Student: The target is methylated-DNA--protein-cysteine methyltransferase, a DNA repair protein. Which site does our nanobody cover?

The target sequence is: MNTQTEFSQEVLKLIKSIPRGKVITYGDIARLAGHPHGARGVGWLLHSCTKSHNLPWQRVLKSRGALSFPANSHHYLLQKELLEKEDIIIINGHVDLKKYSWDGEP

The starting nanobody is: QLQLVESGGGLVQAGGSMRLSCAASGTSSPGGMGWHRQAPGKQRELVAKIFADVTIYDDSVKGRFTISRDNTKNTVYLQMNSLKVEDTAVYYCAATPKSNIRREYWGQGTQVTVSS

Predicted structure:
């Protein structure tokens, strides 16, 4: 059984579909893909596949809406800039998930 | 709050077909809907899900099962073709409300039994 290939395909489908102006956590993607403990695998896929698949990696956040990288690191600042260009407000390194979380609208 | 009502389960011979339905009602619209199943002695597992326009299938059912959704009725369907004895399980409808995708509401489950 090739569970890794199934998980990868499902996660990529979900990530590619996150609309502009919406965000979701690694854990929620994993759960939606049917693998509720797979958040680390989602992170690995983003690291491995973002460039080759042009993924909207900025829209995937840590738990409670935290940006995905250490504060003020290069990738943190890039993620923040990209999200702000999508009109997403970031306060103390966090996005308000009640306001911006992807809800199933295309 | 979402309430989910499943229908369509029962007994079917291997190679046959069956269609499950699940209607969602309540104060919130569902953002995602899907089906899980639990065979005896096993953990509940995802069978198929629709979230936005993304469909997701477990590898064991790809090509045999088709999930579809009628958003005007908040109803999800699972068309199960080429059924195998291994598909025997209690099938549960699950839905996530648009207001909180971390919440999951479940139906009562419907038994699907595939006999050889």
């Amino acid at each position: 059984m090739n569970t890794q290939t199934e998980f990868s395909q499902e996660v990529l489908k979900l990530i590619k579909s996150i609309p502009r102006g919406k965000v979701i956590t690694y854990g929620d993607i994993a759960r939606l893909a049917g693998h509720p403990h797979g958040a680390r695998g989602v992170g690995w896929l983003l690291h491995s596949c973002t460039k080759s698949h042009n993924l909207p990696w900025q829209r995937v956040l840590k738990s409670r809406g935290a940006l995905s990288f250490p504060a003020n690191s290069h990738h943190y600042l890039l993620q923040k800039e990209l999200l702000e260009k999508e009109d997403i407000i970031i306060i103390n390194g966090h996005v308000d998930l009640k306001k911006y979380s992807w809800d199933g609208e295309p | 709050q979402l309430q989910l009502v499943e229908s369509g389960g029962g007994l079917v011979q291997a190679g046959g077909s069956m269609r499950l339905s699940c209607a969602a009602s309540g104060t919130s619209s569902p953002g995602g809907m899907g089906w899980h199943r639990q065979a005896p002695g096993k953990q509940r597992e995802l069978v198929a899900k629709i979230f936005a326009d993304v469909t997701i299938y477990d590898d064991s059912v790809k090509g045999r099962f088709t999930i579809s959704r009628d958003n005007t009725k908040n109803t999800v369907y699972l068309q199960m073709n080429s059924l195998k004895v291994e598909d025997t399980a209690v099938y549960y409808c699950a839905a996530t409300p648009k207001s909180n995708i971390r919440r999951e509401y479940w139906g009562q489950g419907t038994q699907v039994t595939v006999s050889s």

Tutor: It covers two helical stretches and nearby loops, including the target's tail from Ser101 to Pro106. There, hydrophobic target residues such as Leu14, Leu32 and Trp102 lie among charged ones. Numbering runs sequentially along each chain, without an antibody scheme. All the structures and binding changes we discuss are computed predictions, not experimental observations.

Student: What happens with leucine in place of Ile101, in the binder's CDR3?

Tutor: Predicted affinity falls. Ile101 rests against the target's Ile24, Asp28 and Asp103, and its backbone hydrogen-bonds to target Arg31. The mutant cannot be placed reliably, but since leucine is the same size, the position of the branch may matter. The starting design remains the current lead.

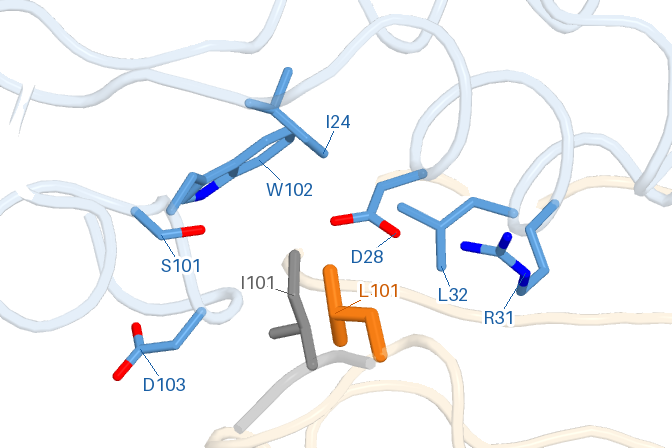
Leucine (orange) in place of binder Ile101 (gray), with target residues in blue, including Ile24, Asp28 and Asp103. Throughout, dashed lines are the polar contacts of just the one model drawn; the text counts only contacts that most of the models share.

Student: And phenylalanine in place of Ile101?

Tutor: That mutant is expected to be a much weaker binder. Its contacts are uncertain, though a rigid ring may be too bulky for the space isoleucine fills.

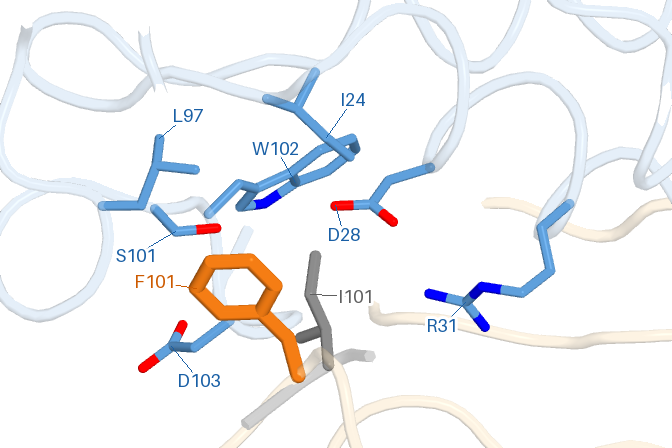
Phenylalanine in place of binder Ile101, overlaid on the earlier pose near target Ile24, Asp28 and Trp102.

Student: What about lysine in place of Ile56, in CDR2?

Tutor: Predicted binding is greatly reduced. Ile56 lies against the target's Glu10, Leu14 and Ala33. No dependable structure emerges for lysine; despite the nearby glutamate, its charge probably suits this partly hydrophobic patch poorly.

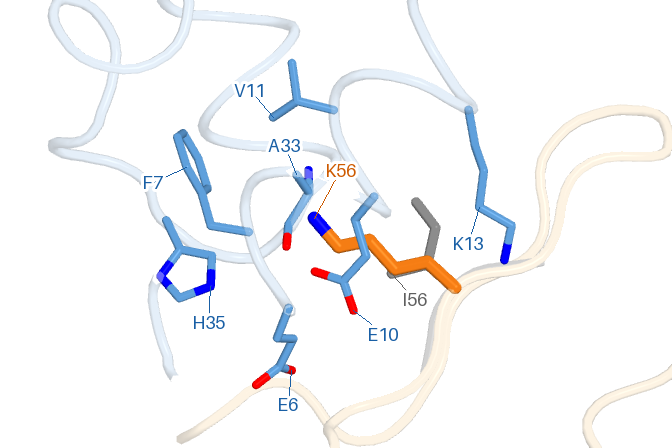
Lysine in place of binder Ile56, overlaid on the earlier pose near target Glu6, Glu10 and Ala33.

Student: And lysine in place of Ala52, also in CDR2?

Tutor: It is predicted to be very harmful. Ala52 nestles against target Trp102 and Gly104, making a backbone-to-backbone hydrogen bond with the latter. Lysine's arrangement is unresolved, but such a close approach likely leaves little room for it.

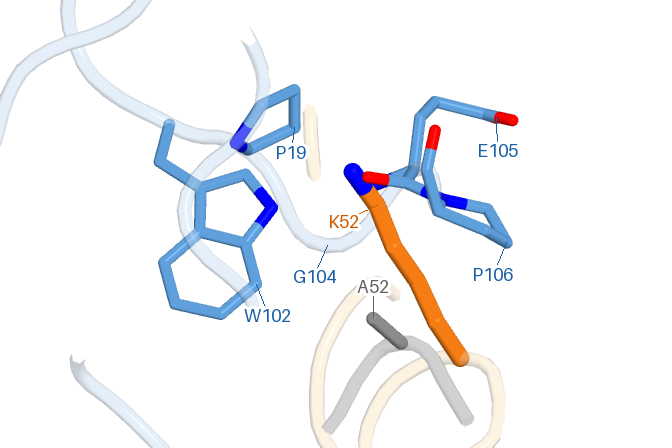
Lysine in place of binder Ala52, overlaid on the earlier pose near target Trp102, Gly104 and Pro106.

Student: How about isoleucine in place of Thr96, in CDR3?

Tutor: Predicted binding is improved, and this becomes the current lead. Threonine only grazes target Arg31, while isoleucine brushes both Arg31 and Leu32. Meanwhile, binder Lys49 trades its packing against Leu32 for a hydrogen bond to that residue's backbone. A more hydrophobic side chain may settle this region, though such light contacts do not fully explain the gain.

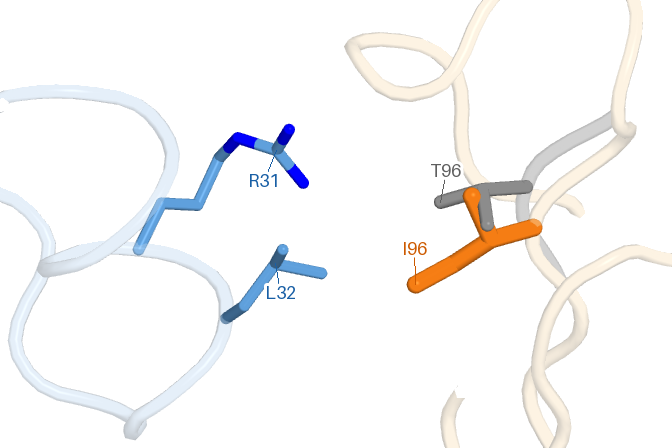
Isoleucine in place of binder Thr96, with target Arg31 and Leu32.

Student: What does tyrosine in place of Phe51 do in CDR2?

Tutor: Predicted affinity falls sharply. Phe51 presses against the target's Leu32, Trp102, Asp103 and Gly104. Tyrosine adds only a hydroxyl, yet yields no trustworthy complex. Perhaps that group lacks room or a hydrogen-bonding partner.

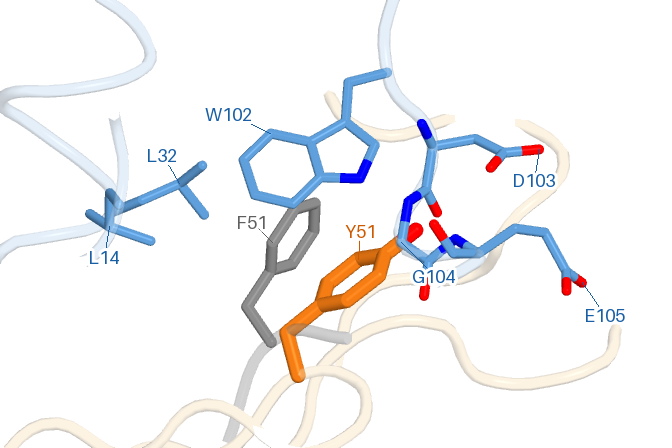
Tyrosine in place of binder Phe51, overlaid on the earlier pose near target Leu14, Leu32 and Trp102.

Student: What about leucine in place of Ile101, now with Ile96 present?

Tutor: It is predicted to bind far more weakly than the current lead, again with uncertain placement. Ile96 apparently does not compensate for disturbing the fit against target Ile24, Asp28 and Asp103.

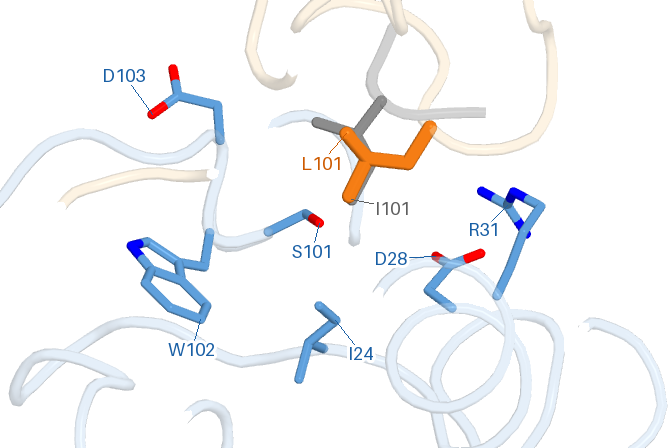
Leucine in place of binder Ile101, with target Ile24, Asp28, Arg31 and Asp103.

Student: And threonine in place of Ile101?

Tutor: Predicted binding is much reduced. Threonine branches close to the backbone as isoleucine does, but is smaller and polar. Without a reliable structure, we can only infer that branching alone is insufficient.

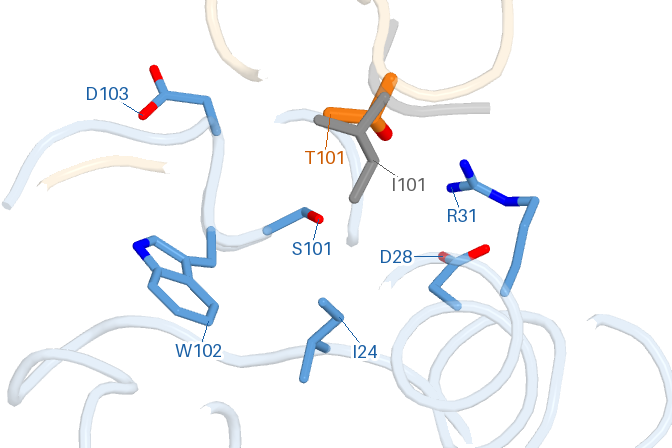
Threonine in place of binder Ile101, overlaid on the earlier pose near target Ile24, Asp28 and Asp103.

Student: How does methionine in place of Phe51 fare?

Tutor: It is expected to be a far weaker binder, and its contacts cannot be assigned. Methionine is hydrophobic, but its flexible chain probably cannot replace a flat ring against target Leu32 and Trp102.

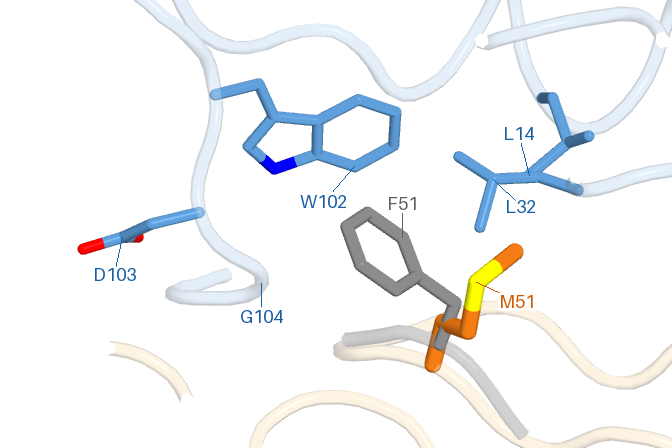
Methionine in place of binder Phe51, overlaid on the earlier pose near target Leu32, Trp102 and Gly104.

Student: What about lysine in place of Gly31, in CDR1?

Tutor: That mutation is predicted to be very harmful. Gly31 just skims target Asp103 and Gly104. The acidic neighborhood might seem to suit lysine, but the mutant's position is unclear. Glycine's small size or backbone freedom may matter more.

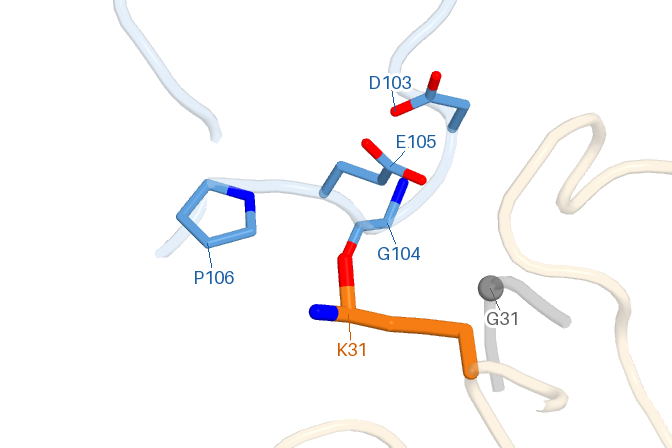
Lysine in place of binder Gly31, with target Asp103, Gly104 and Glu105.

Student: And asparagine in place of Ile101?

Tutor: Predicted affinity falls steeply, with no well-defined complex. A polar amide presumably replaces isoleucine's packing against target Ile24 poorly. Taken together, the mutants here suggest a need for isoleucine's particular hydrophobic shape.

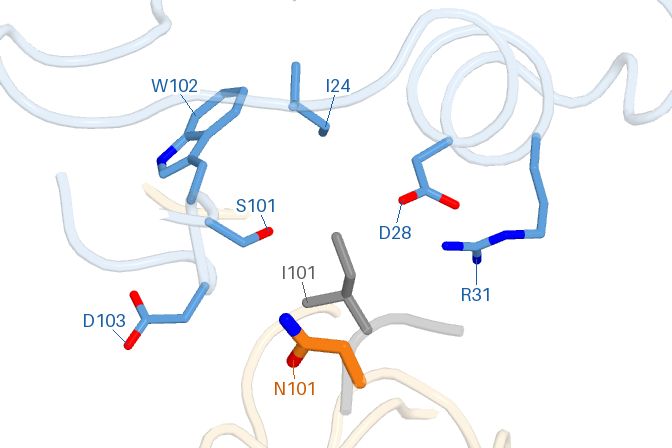
Asparagine in place of binder Ile101, overlaid on the earlier pose near target Ile24, Asp28 and Arg31.

Student: What does arginine in place of Lys98 do in CDR3?

Tutor: This mutant is predicted to bind much more tightly and becomes the current lead. Lysine lies against target Asp103 and Glu105 but forms a salt bridge only with Glu105. Arginine keeps the packing and bridges both, probably because its broad guanidinium group can reach two carboxylates. Elsewhere, binder Lys49 and Ile56 gain packing against target Leu32 and Ala33, respectively.

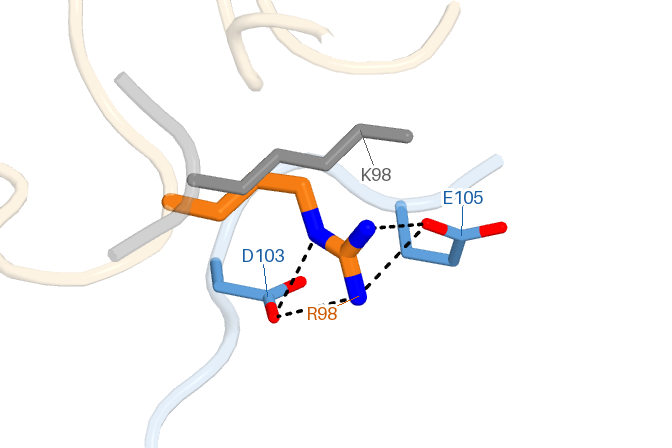
Arginine in place of binder Lys98, with target Asp103 and Glu105.

Student: And arginine in place of Lys49, in CDR2?

Tutor: Predicted affinity rises, so this mutation is carried forward too. Lysine touches target Leu32 and hydrogen-bonds to its backbone. Arginine does both and adds a bond to the backbone of target Arg31. Its extra hydrogen-bond donors seem to outweigh the loss of a bond from binder Asp59's backbone to target Glu6.

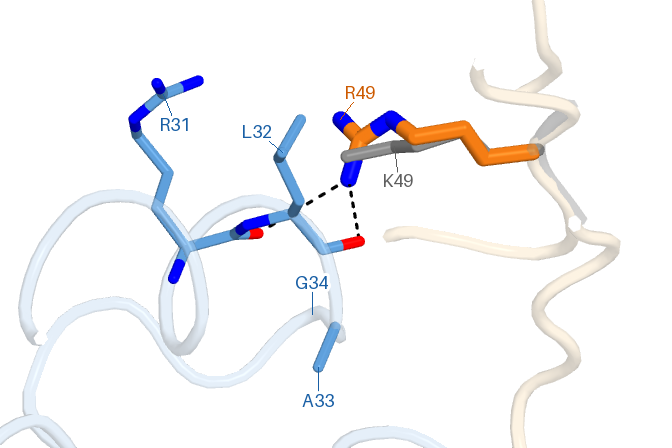
Arginine in place of binder Lys49, with target Arg31, Leu32, Ala33 and Gly34.

Student: What about tyrosine in place of that Arg49?

Tutor: Predicted binding is greatly reduced. The new geometry is uncertain, but a single hydroxyl on a stiff ring is unlikely to reproduce arginine's bonds to the backbone of target Arg31 and Leu32.

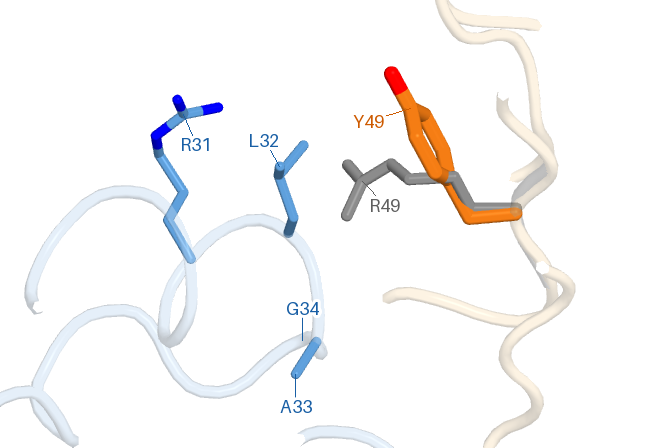
Tyrosine in place of binder Arg49, overlaid on the earlier pose near target Arg31 and Leu32.

Student: How about asparagine in place of Gly31?

Tutor: It is predicted to bind far more weakly. Where glycine hardly made contact, asparagine leans on target Asp103 and Gly104 and hydrogen-bonds to Asp103's side chain and backbone. But the binder loses Ala52's backbone bond to Gly104, Asp53's packing against Pro106 and Thr55's backbone bond to Lys13. Binder Asp59 also comes near the similarly charged target Glu6. The local gains appear to come at the cost of CDR2's fit.

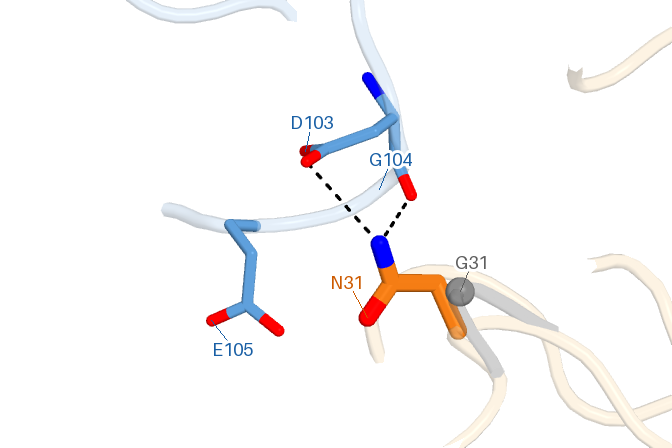
Asparagine in place of binder Gly31, with target Asp103, Gly104 and Glu105.

Student: And leucine in place of Ala52?

Tutor: That is expected to be a much weaker binder. No convincing placement emerges, but leucine is uncharged, so crowding against target Trp102 and Gly104 could explain both this result and lysine's.

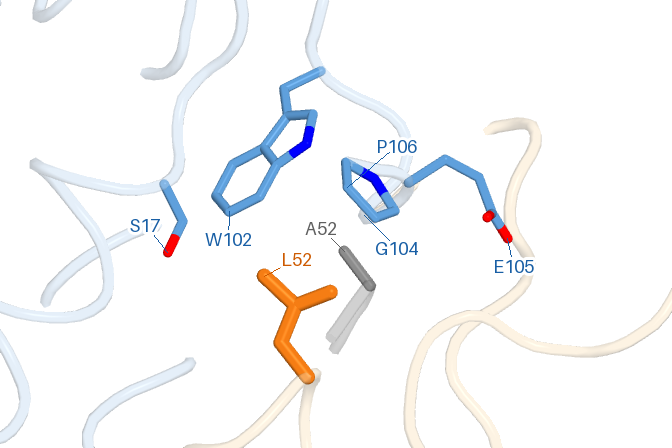
Leucine in place of binder Ala52, overlaid on the earlier pose near target Ser17, Trp102 and Gly104.

Student: What about threonine in place of Ala52?

Tutor: It too is predicted to be very harmful. Its contacts are unknown, but even a small branched side chain may obstruct the backbone bond to target Gly104.

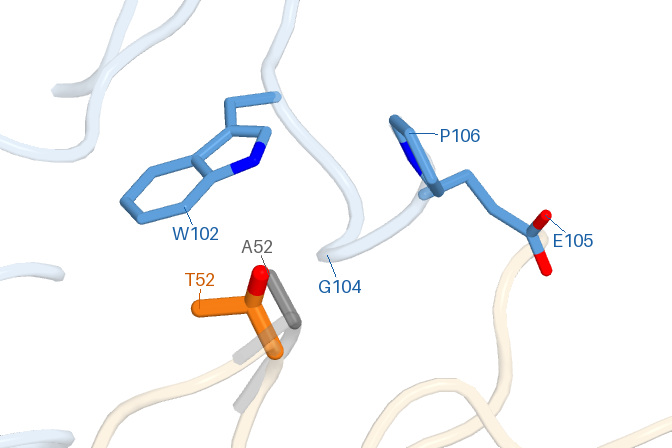
Threonine in place of binder Ala52, overlaid on the earlier pose near target Trp102, Gly104 and Glu105.

Student: Which design comes out best overall?

Tutor: The one with isoleucine in place of Thr96 and arginine in place of both Lys98 and Lys49. It is predicted to bind far more tightly than the start, and its interface is modelled with confidence.

Its sequence is: QLQLVESGGGLVQAGGSMRLSCAASGTSSPGGMGWHRQAPGKQRELVARIFADVTIYDDSVKGRFTISRDNTKNTVYLQMNSLKVEDTAVYYCAAIPRSNIRREYWGQGTQVTVSS

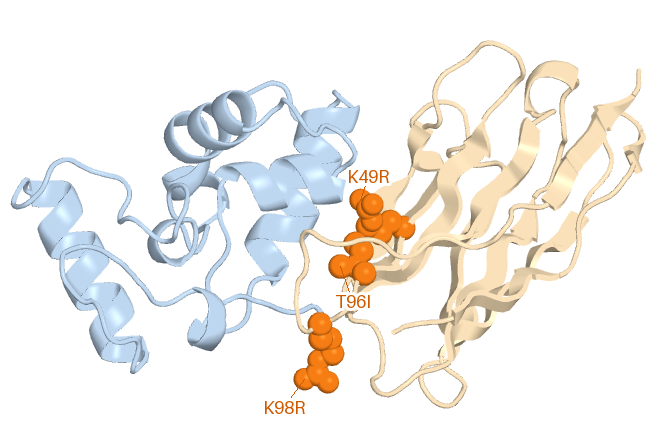
The whole final complex, with the target pale blue, the binder pale orange and side chains that differ from the start as orange spheres.

Student: So what does this target want from a binder?

Tutor: The predictions favor closely fitted hydrophobic side chains in CDR2 and CDR3: phenylalanine at 51, isoleucines at 56 and 101, and a small alanine at 52, where the backbones meet. Isoleucine is also preferred to threonine at 96. Around these they favor arginines, with Arg49 bonding to the target's backbone, Arg98 bridging target Asp103 and Glu105, and the unvaried Arg102 pairing with target Asp28.

They argue against enlarging the binder's Gly31 or Ala52, putting lysine at 56 or tyrosine at 49, and reshaping Phe51 or Ile101 even conservatively. New hydrogen bonds look worthwhile only when CDR2 keeps its fit against the target.